# Mutating a nanobody against an ArnR1-like winged helix protein

The target was an archaeal protein containing an ArnR1-like winged helix-turn-helix domain. The site spanned helices and neighboring loops, mixing methionines with polar and charged side chains.

Target sequence: MELLKAIGFIKRGKNRKEIFMNLDKPMMPSELVMKIYKSNSNTYFNLVSRALSELKDKKLVEVVNPEERTGRIYRRTKEGEKVAKELK

Starting nanobody (VHH), 119 residues numbered sequentially: QLQLVETGGGLVKPGGSLRLSCVVSGFSVSRYFMAWVRQAPGKELEWVSSISQITDSIYYEDSVKGRFTISTDNAKNTLYLQMSSLKPEDTAVYYCARIEDGDRIREYWGQGTQVTVSS

Folding the sequences together gives this model.
Amino acid sequence: MELLKAIGFIKRGKNRKEIFMNLDKPMMPSELVMKIYKSNSNTYFNLVSRALSELKDKKLVEVVNPEERTGRIYRRTKEGEKVAKELK
Amino acid sequence: QLQLVETGGGLVKPGGSLRLSCVVSGFSVSRYFMAWVRQAPGKELEWVSSISQITDSIYYEDSVKGRFTISTDNAKNTLYLQMSSLKPEDTAVYYCARIEDGDRIREYWGQGTQVTVSS
Repeated sequence: MELLKAIGFIKRGKNRKEIFMNLDKPMMPSELVMKIYKSNSNTYFNLVSRALSELKDKKLVEVVNPEERTGRIYRRTKEGEKVAKELK
Repeated sequence: QLQLVETGGGLVKPGGSLRLSCVVSGFSVSRYFMAWVRQAPGKELEWVSSISQITDSIYYEDSVKGRFTISTDNAKNTLYLQMSSLKPEDTAVYYCARIEDGDRIREYWGQGTQVTVSS
């Protein structure tokens, strides 16, 4: 994915940019929910999980432990880190 | 089978300290995202602090940051909350929780322990 198109994709989603930028180390979705929204809510969990899935489909984030069915850990890819630097 | 038992609550004066313990059986505290939550009288449940040994992450709610310390003892399968500089606003029932990520968040709770901060 082209760098400028990835930046545009991330900026177009209200929650997408915030979730992407807060994924600054390997984290589970519930850790992102706690970090960003300061609550343990399934509404926010669904919001975060959807954003992570969209980012994963664009290869901007990846699952560190894909063999696990629960407790999946996400991190930014190398491409994702380049995009994150431009968005700072 | 799965059991979380909170202890260490009590009555303490403002500025005092307490250490809460949560003894866990049926799973390892090191394998799950663990949390302390609290409920003050007439209020909704409030997240206080969480620890993940999987990702080496510790999180605190802003009002307790610098006053409370979450920790574990894996040999005793126990989660702790060291509370210092306690305020009347900290008065609540404190629950130990296991947080499990799947297609949704699932939470498993203990029975709670009462903390009362009063003159």

Every structure and binding outcome here was computed, and none was measured. Each variant was built on the baseline, the best design so far, beginning with this nanobody. Mutated residues are the binder's, and their contact partners are the target's.

1. Ser52Trp+Asp101Tyr replaced a CDR2 serine grazing Met28 and Glu31, and a CDR3 aspartate that hydrogen-bonded to Ser30 and, backbone to backbone, Gly71. The predicted hold on the target was far looser. No reliable pose emerged, perhaps because the large rings crowded the interface.

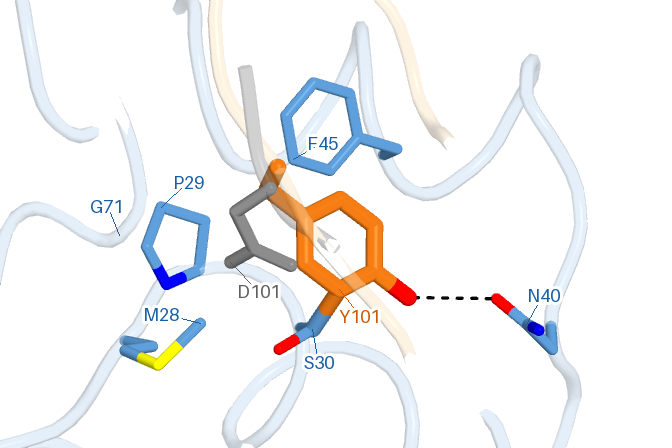
Asp101Tyr is shown with the old side chain gray, the new one orange, and target residues including Ser30, Phe45 and Gly71 blue. Here and below, any dashes link polar atoms that lie close in one sampled model; the discussion ignores those that don't recur across predictions.

2. Ser57Pro+Gly102Phe changed a CDR2 serine hydrogen-bonded to Lys25 and Glu31, and a CDR3 glycine brushing Phe45 and Thr70. Modelled affinity was far lower than the baseline's. The binder's placement became uncertain; either mutation could have distorted its loop.

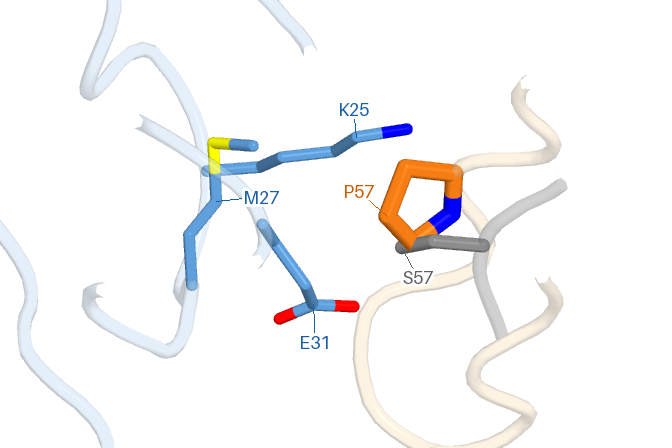
Ser57Pro appears with target Lys25, Met27 and Glu31.

3. Gly102Asn+Ile105Pro altered that glycine and a CDR3 isoleucine that lay against Ser30, Asn40 and Phe45, its backbone hydrogen-bonded to Asn42. Predicted binding was worse than the baseline's. Asn102 only grazed Phe45, Pro105 only grazed Asn42, and binder Asp101 lost its backbone bond to Gly71. Restricting backbone freedom may have reshaped CDR3.

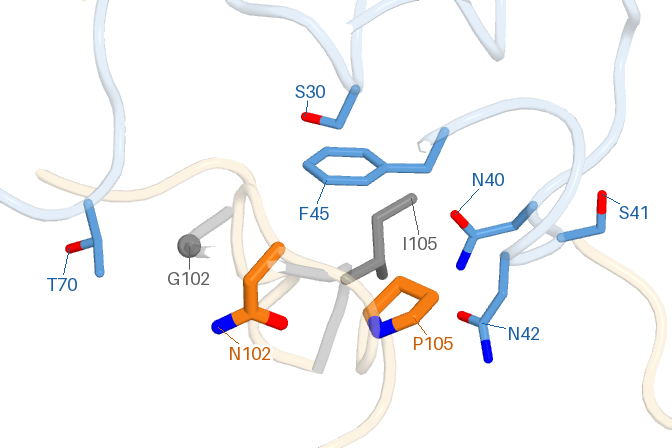
Gly102Asn+Ile105Pro appears with target Ser30, Asn40, Asn42 and Phe45.

4. Arg104Glu reversed the charge of a CDR3 residue lightly touching Asn42 and Phe45. The computed verdict was essentially no change. Glutamate kept the same faint contacts, suggesting that charge mattered little here.

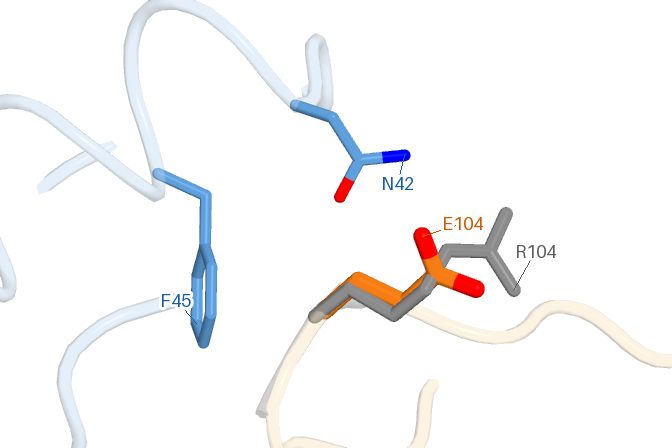
Arg104Glu appears with target Asn42 and Phe45.

5. Thr55Tyr+Asp101Tyr replaced the aspartate bonded to Ser30 and a CDR2 threonine that rested on Pro26 and Ile73 and hydrogen-bonded to Glu31. The variant was predicted to bind far more weakly. It had no dependable pose, possibly because tyrosine is too long to reproduce such close polar contacts.

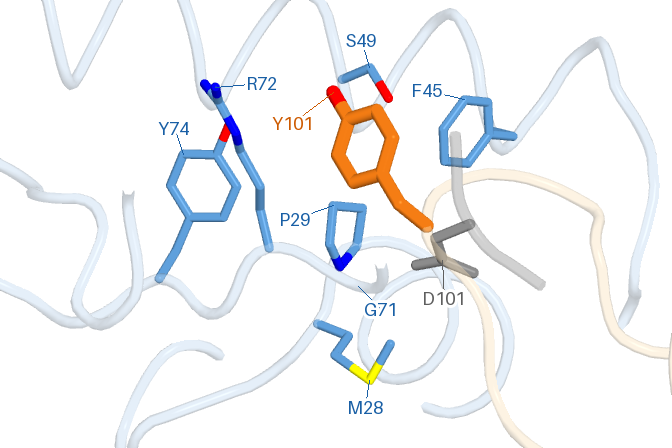
Asp101Tyr appears with target Met28, Phe45, Gly71 and Arg72.

6. Ile54Phe enlarged a CDR2 residue resting against Ile73. Affinity was expected to decrease. The modelled complex was uncertain, but a flat ring may have fitted less well than branched isoleucine, although both are hydrophobic.

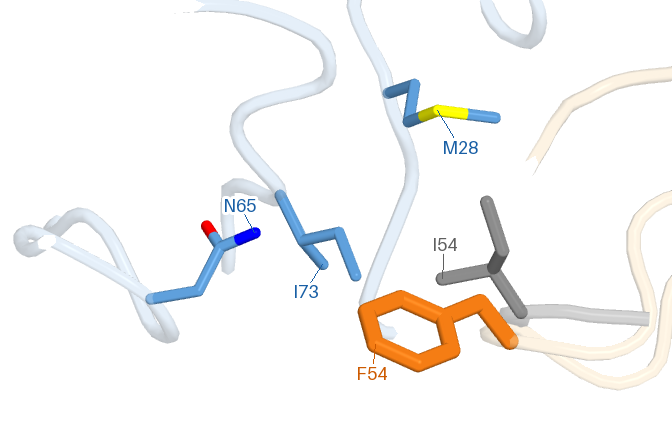
Ile54Phe appears with target Met28, Asn65 and Ile73.

7. Glu100His+Arg104His changed CDR3 residues at the interface's edge, the glutamate skimming Thr70 and the arginine Asn42 and Phe45. The modelled grip was much looser. No convincing pose remained, and those faint original contacts did not explain the drop.

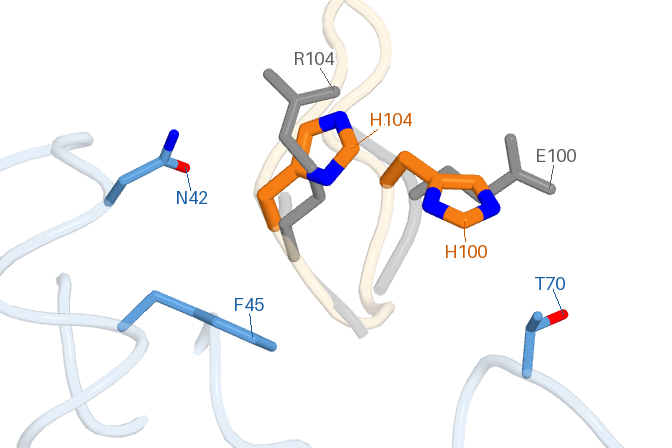
Glu100His+Arg104His appears with target Asn42, Phe45 and Thr70.

8. Ser52Met+Thr55Tyr replaced the serine near Met28 and the threonine bonded to Glu31. Computed affinity fell far below the baseline's. The binder could not be placed reliably, suggesting that this part of CDR2 suited small polar side chains.

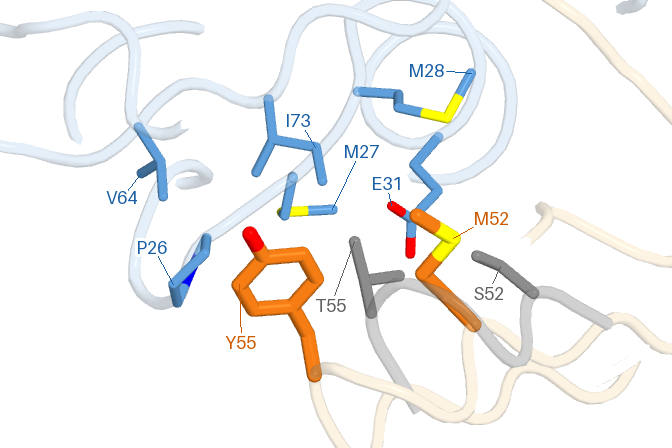
Ser52Met+Thr55Tyr appears with target Pro26, Met28, Glu31 and Ile73.

9. Glu107Ile swapped out a CDR3 glutamate hydrogen-bonded to Asn40. Predicted binding was on par with the baseline's. Isoleucine merely brushed Asn40, so the bond was apparently dispensable, as can happen where water competes for polar groups.

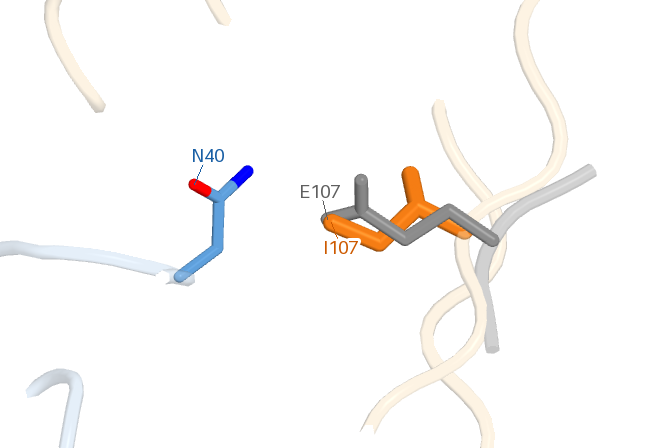
Glu107Ile appears with target Asn40.

10. Thr55Asn+Ile105Leu changed the threonine bonded to Glu31 and the isoleucine against Ser30, Asn40 and Phe45. The prediction was a large loss. No trustworthy pose emerged. Both mutations broadly preserved polarity but removed branching next to the backbone, so shape may have mattered.

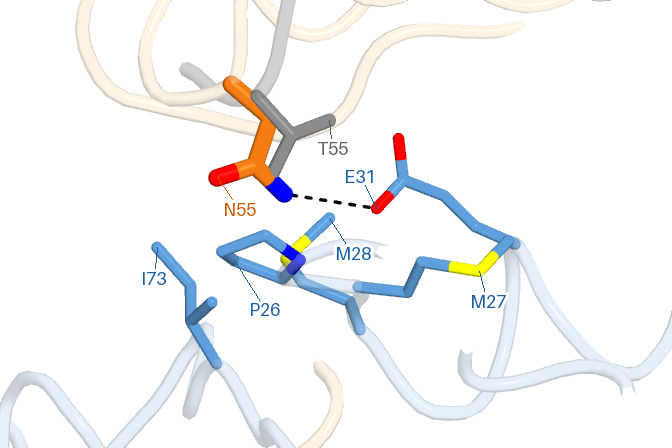
Thr55Asn appears with target Pro26, Glu31 and Ile73.

11. Glu100Tyr+Asp101Thr replaced the adjacent CDR3 acids, the first near Thr70 and the second bonded to Ser30 and Gly71. This nanobody was modelled to bind much more weakly. Its position was unresolved; threonine may have been a poor substitute for a carboxylate facing target Ser30.

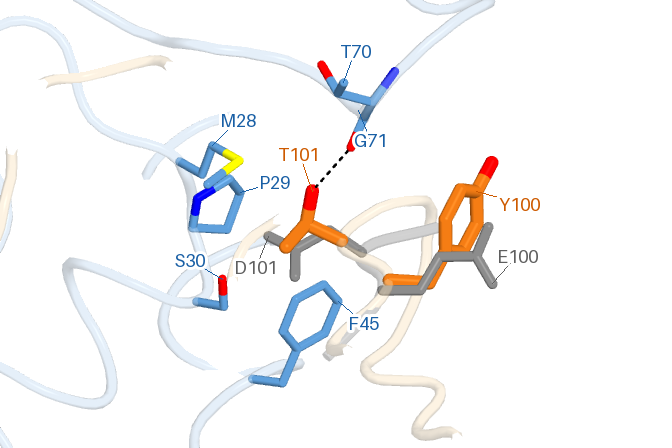
Glu100Tyr+Asp101Thr appears with target Ser30, Phe45, Thr70 and Gly71.

12. Glu100Gln+Asp101Ser exchanged the same acids, facing Thr70 and Ser30, for neutral polar residues. Affinity was expected to drop sharply. Again there was no reliable pose. With no bulk added, the missing carboxylates seemed a likelier cause than crowding, though neither mutation was tested alone.

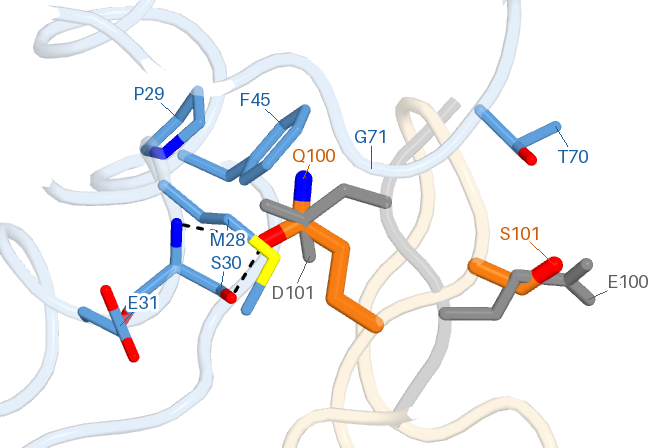
Glu100Gln+Asp101Ser appears with target Ser30, Glu31, Thr70 and Gly71.

13. Arg104Lys kept the positive charge on the residue grazing Asn42 and Phe45. The predicted hold was tighter, and this variant became the baseline. Lysine made the same light contacts, which left the gain unexplained.

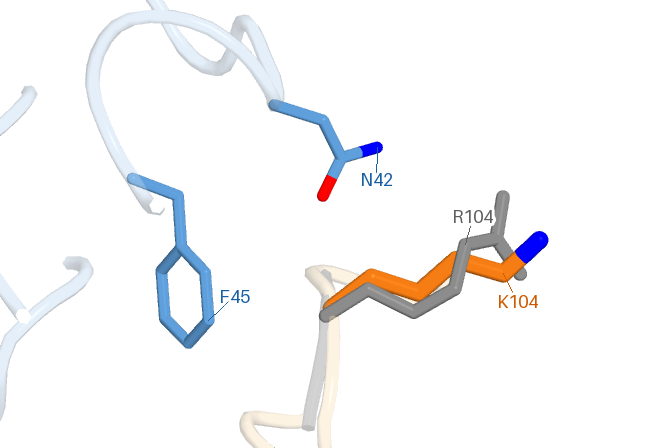
Arg104Lys appears with target Asn42 and Phe45.

14. Phe33Ile+Ser57Trp changed a CDR1 ring lying against Met28, Ser30, Glu31 and Met34, and the serine bonded to Lys25 and Glu31. Modelled affinity was higher than the baseline's, and both mutations were carried forward. Ile33 retained Met28 and Glu31, while Trp57 spread across Met27, Glu31, Met34 and Lys35. Binder Ser52 gained a hydrogen bond to Glu31 as binder Tyr59 lost its own, and framework Trp47 shifted from target Lys38 to Ser39 and Asn40. Trp57's broad ring plausibly covered nonpolar surface well, but the credit belonged to the pair.

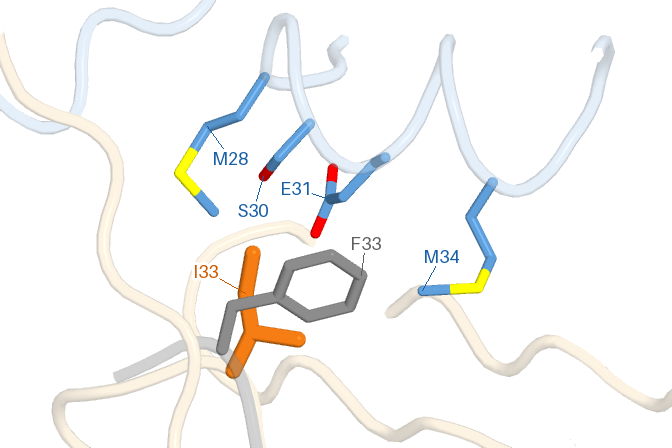
Phe33Ile appears with target Met28, Ser30, Glu31 and Met34.

15. Ser52Phe replaced the serine now hydrogen-bonded to Glu31. Computed binding was far worse than the baseline's. No credible pose was found. Phenylalanine cannot make that side-chain bond, and every variant enlarging this position fared badly, suggesting limited room.

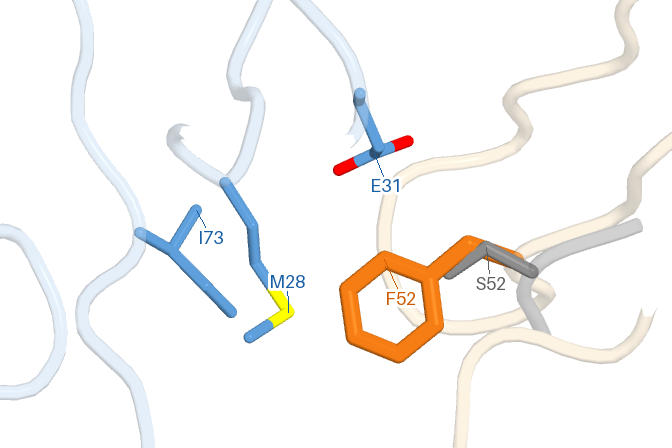
Ser52Phe appears with target Met28, Glu31 and Ile73.

16. Ile99Val+Asp103Pro altered a CDR3 isoleucine then skimming Ser30 and Asn40, and an aspartate skimming Phe45 and Asn46. The predicted result was a loss. Val99 settled against Met34, and Pro103 brushed Asn42 and Phe45. Binder Glu100 and Lys104 gained hydrogen bonds to Ser30, but binder Ile105 lost packing against Ser30 and Asn40. Proline may have strained the loop enough to outweigh the new bonds.

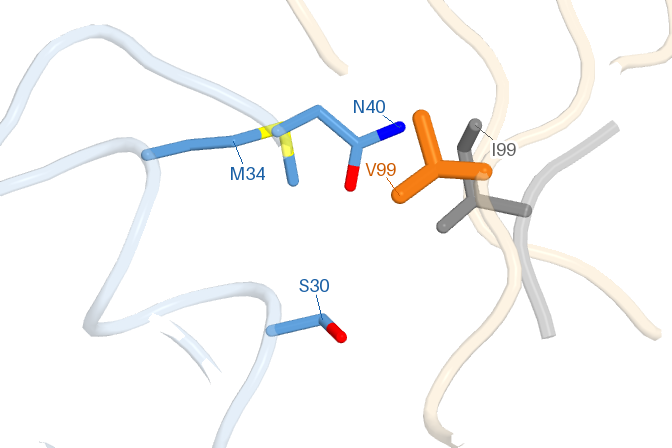
Ile99Val appears with target Ser30, Met34 and Asn40.

17. Ile105Thr+Arg106Lys changed the isoleucine contacting Ser30, Asn40, Asn42 and Phe45, and a CDR3 arginine with no lasting target contact. The variant was predicted to bind more strongly and became the baseline. Thr105 only grazed Asn42, and Lys106 found no steady partner. Binder Lys104 gained a hydrogen bond to Ser30, while binder Asp101 traded packing against Phe45 for Met28 and Gly71. CDR3 may have seated better, although similar shifts accompanied the previous variant's loss.

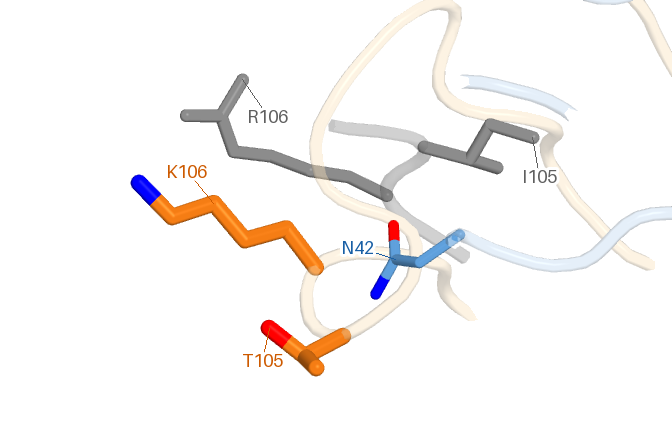
Ile105Thr+Arg106Lys appears with target Asn42, the old binder overlaid on the new pose.

The best design combined Phe33Ile+Ser57Trp+Arg104Lys+Ile105Thr+Arg106Lys. Its predicted binding was far better than the starting nanobody's, and its interface was modelled with confidence.

Final sequence: QLQLVETGGGLVKPGGSLRLSCVVSGFSVSRYIMAWVRQAPGKELEWVSSISQITDWIYYEDSVKGRFTISTDNAKNTLYLQMSSLKPEDTAVYYCARIEDGDKTKEYWGQGTQVTVSS

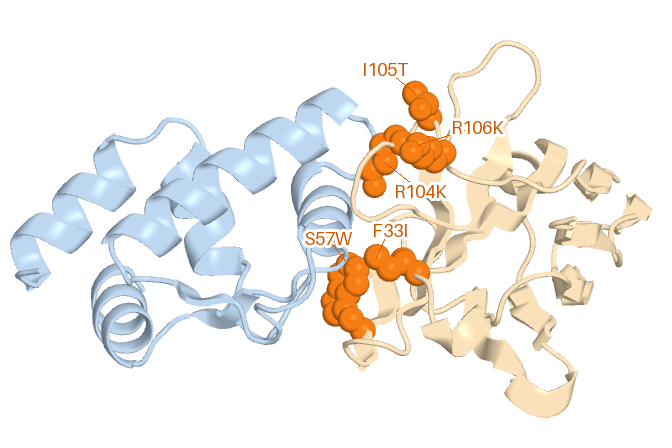
The final complex shows the target in pale blue, the binder in pale orange, and mutated side chains as orange spheres.

The predictions favored a binder that covered the target's methionines while hydrogen-bonding to its Glu31 and Ser30. Hydrophobic side chains supplied the cover: binder Ile33 and Ile54 on Met28, Trp57 on Met27 and Met34, and Trp47, Tyr59 and Ile99 on Met34. Small hydroxyl-bearing residues, binder Ser52 and Thr55, suited Glu31. In CDR3, the favored arrangement kept Glu100 and Asp101 bonded to target Ser30, the former through its backbone, with Lys104 reaching target Ser30, Asn40, Asn42 and Phe45.

The predictions argued against bulk at binder position 52 and phenylalanine at 54. On evidence from paired mutations only, they also disfavored replacing Thr55, Glu100, Asp101 or Gly102, or putting proline at 57, 103 or 105.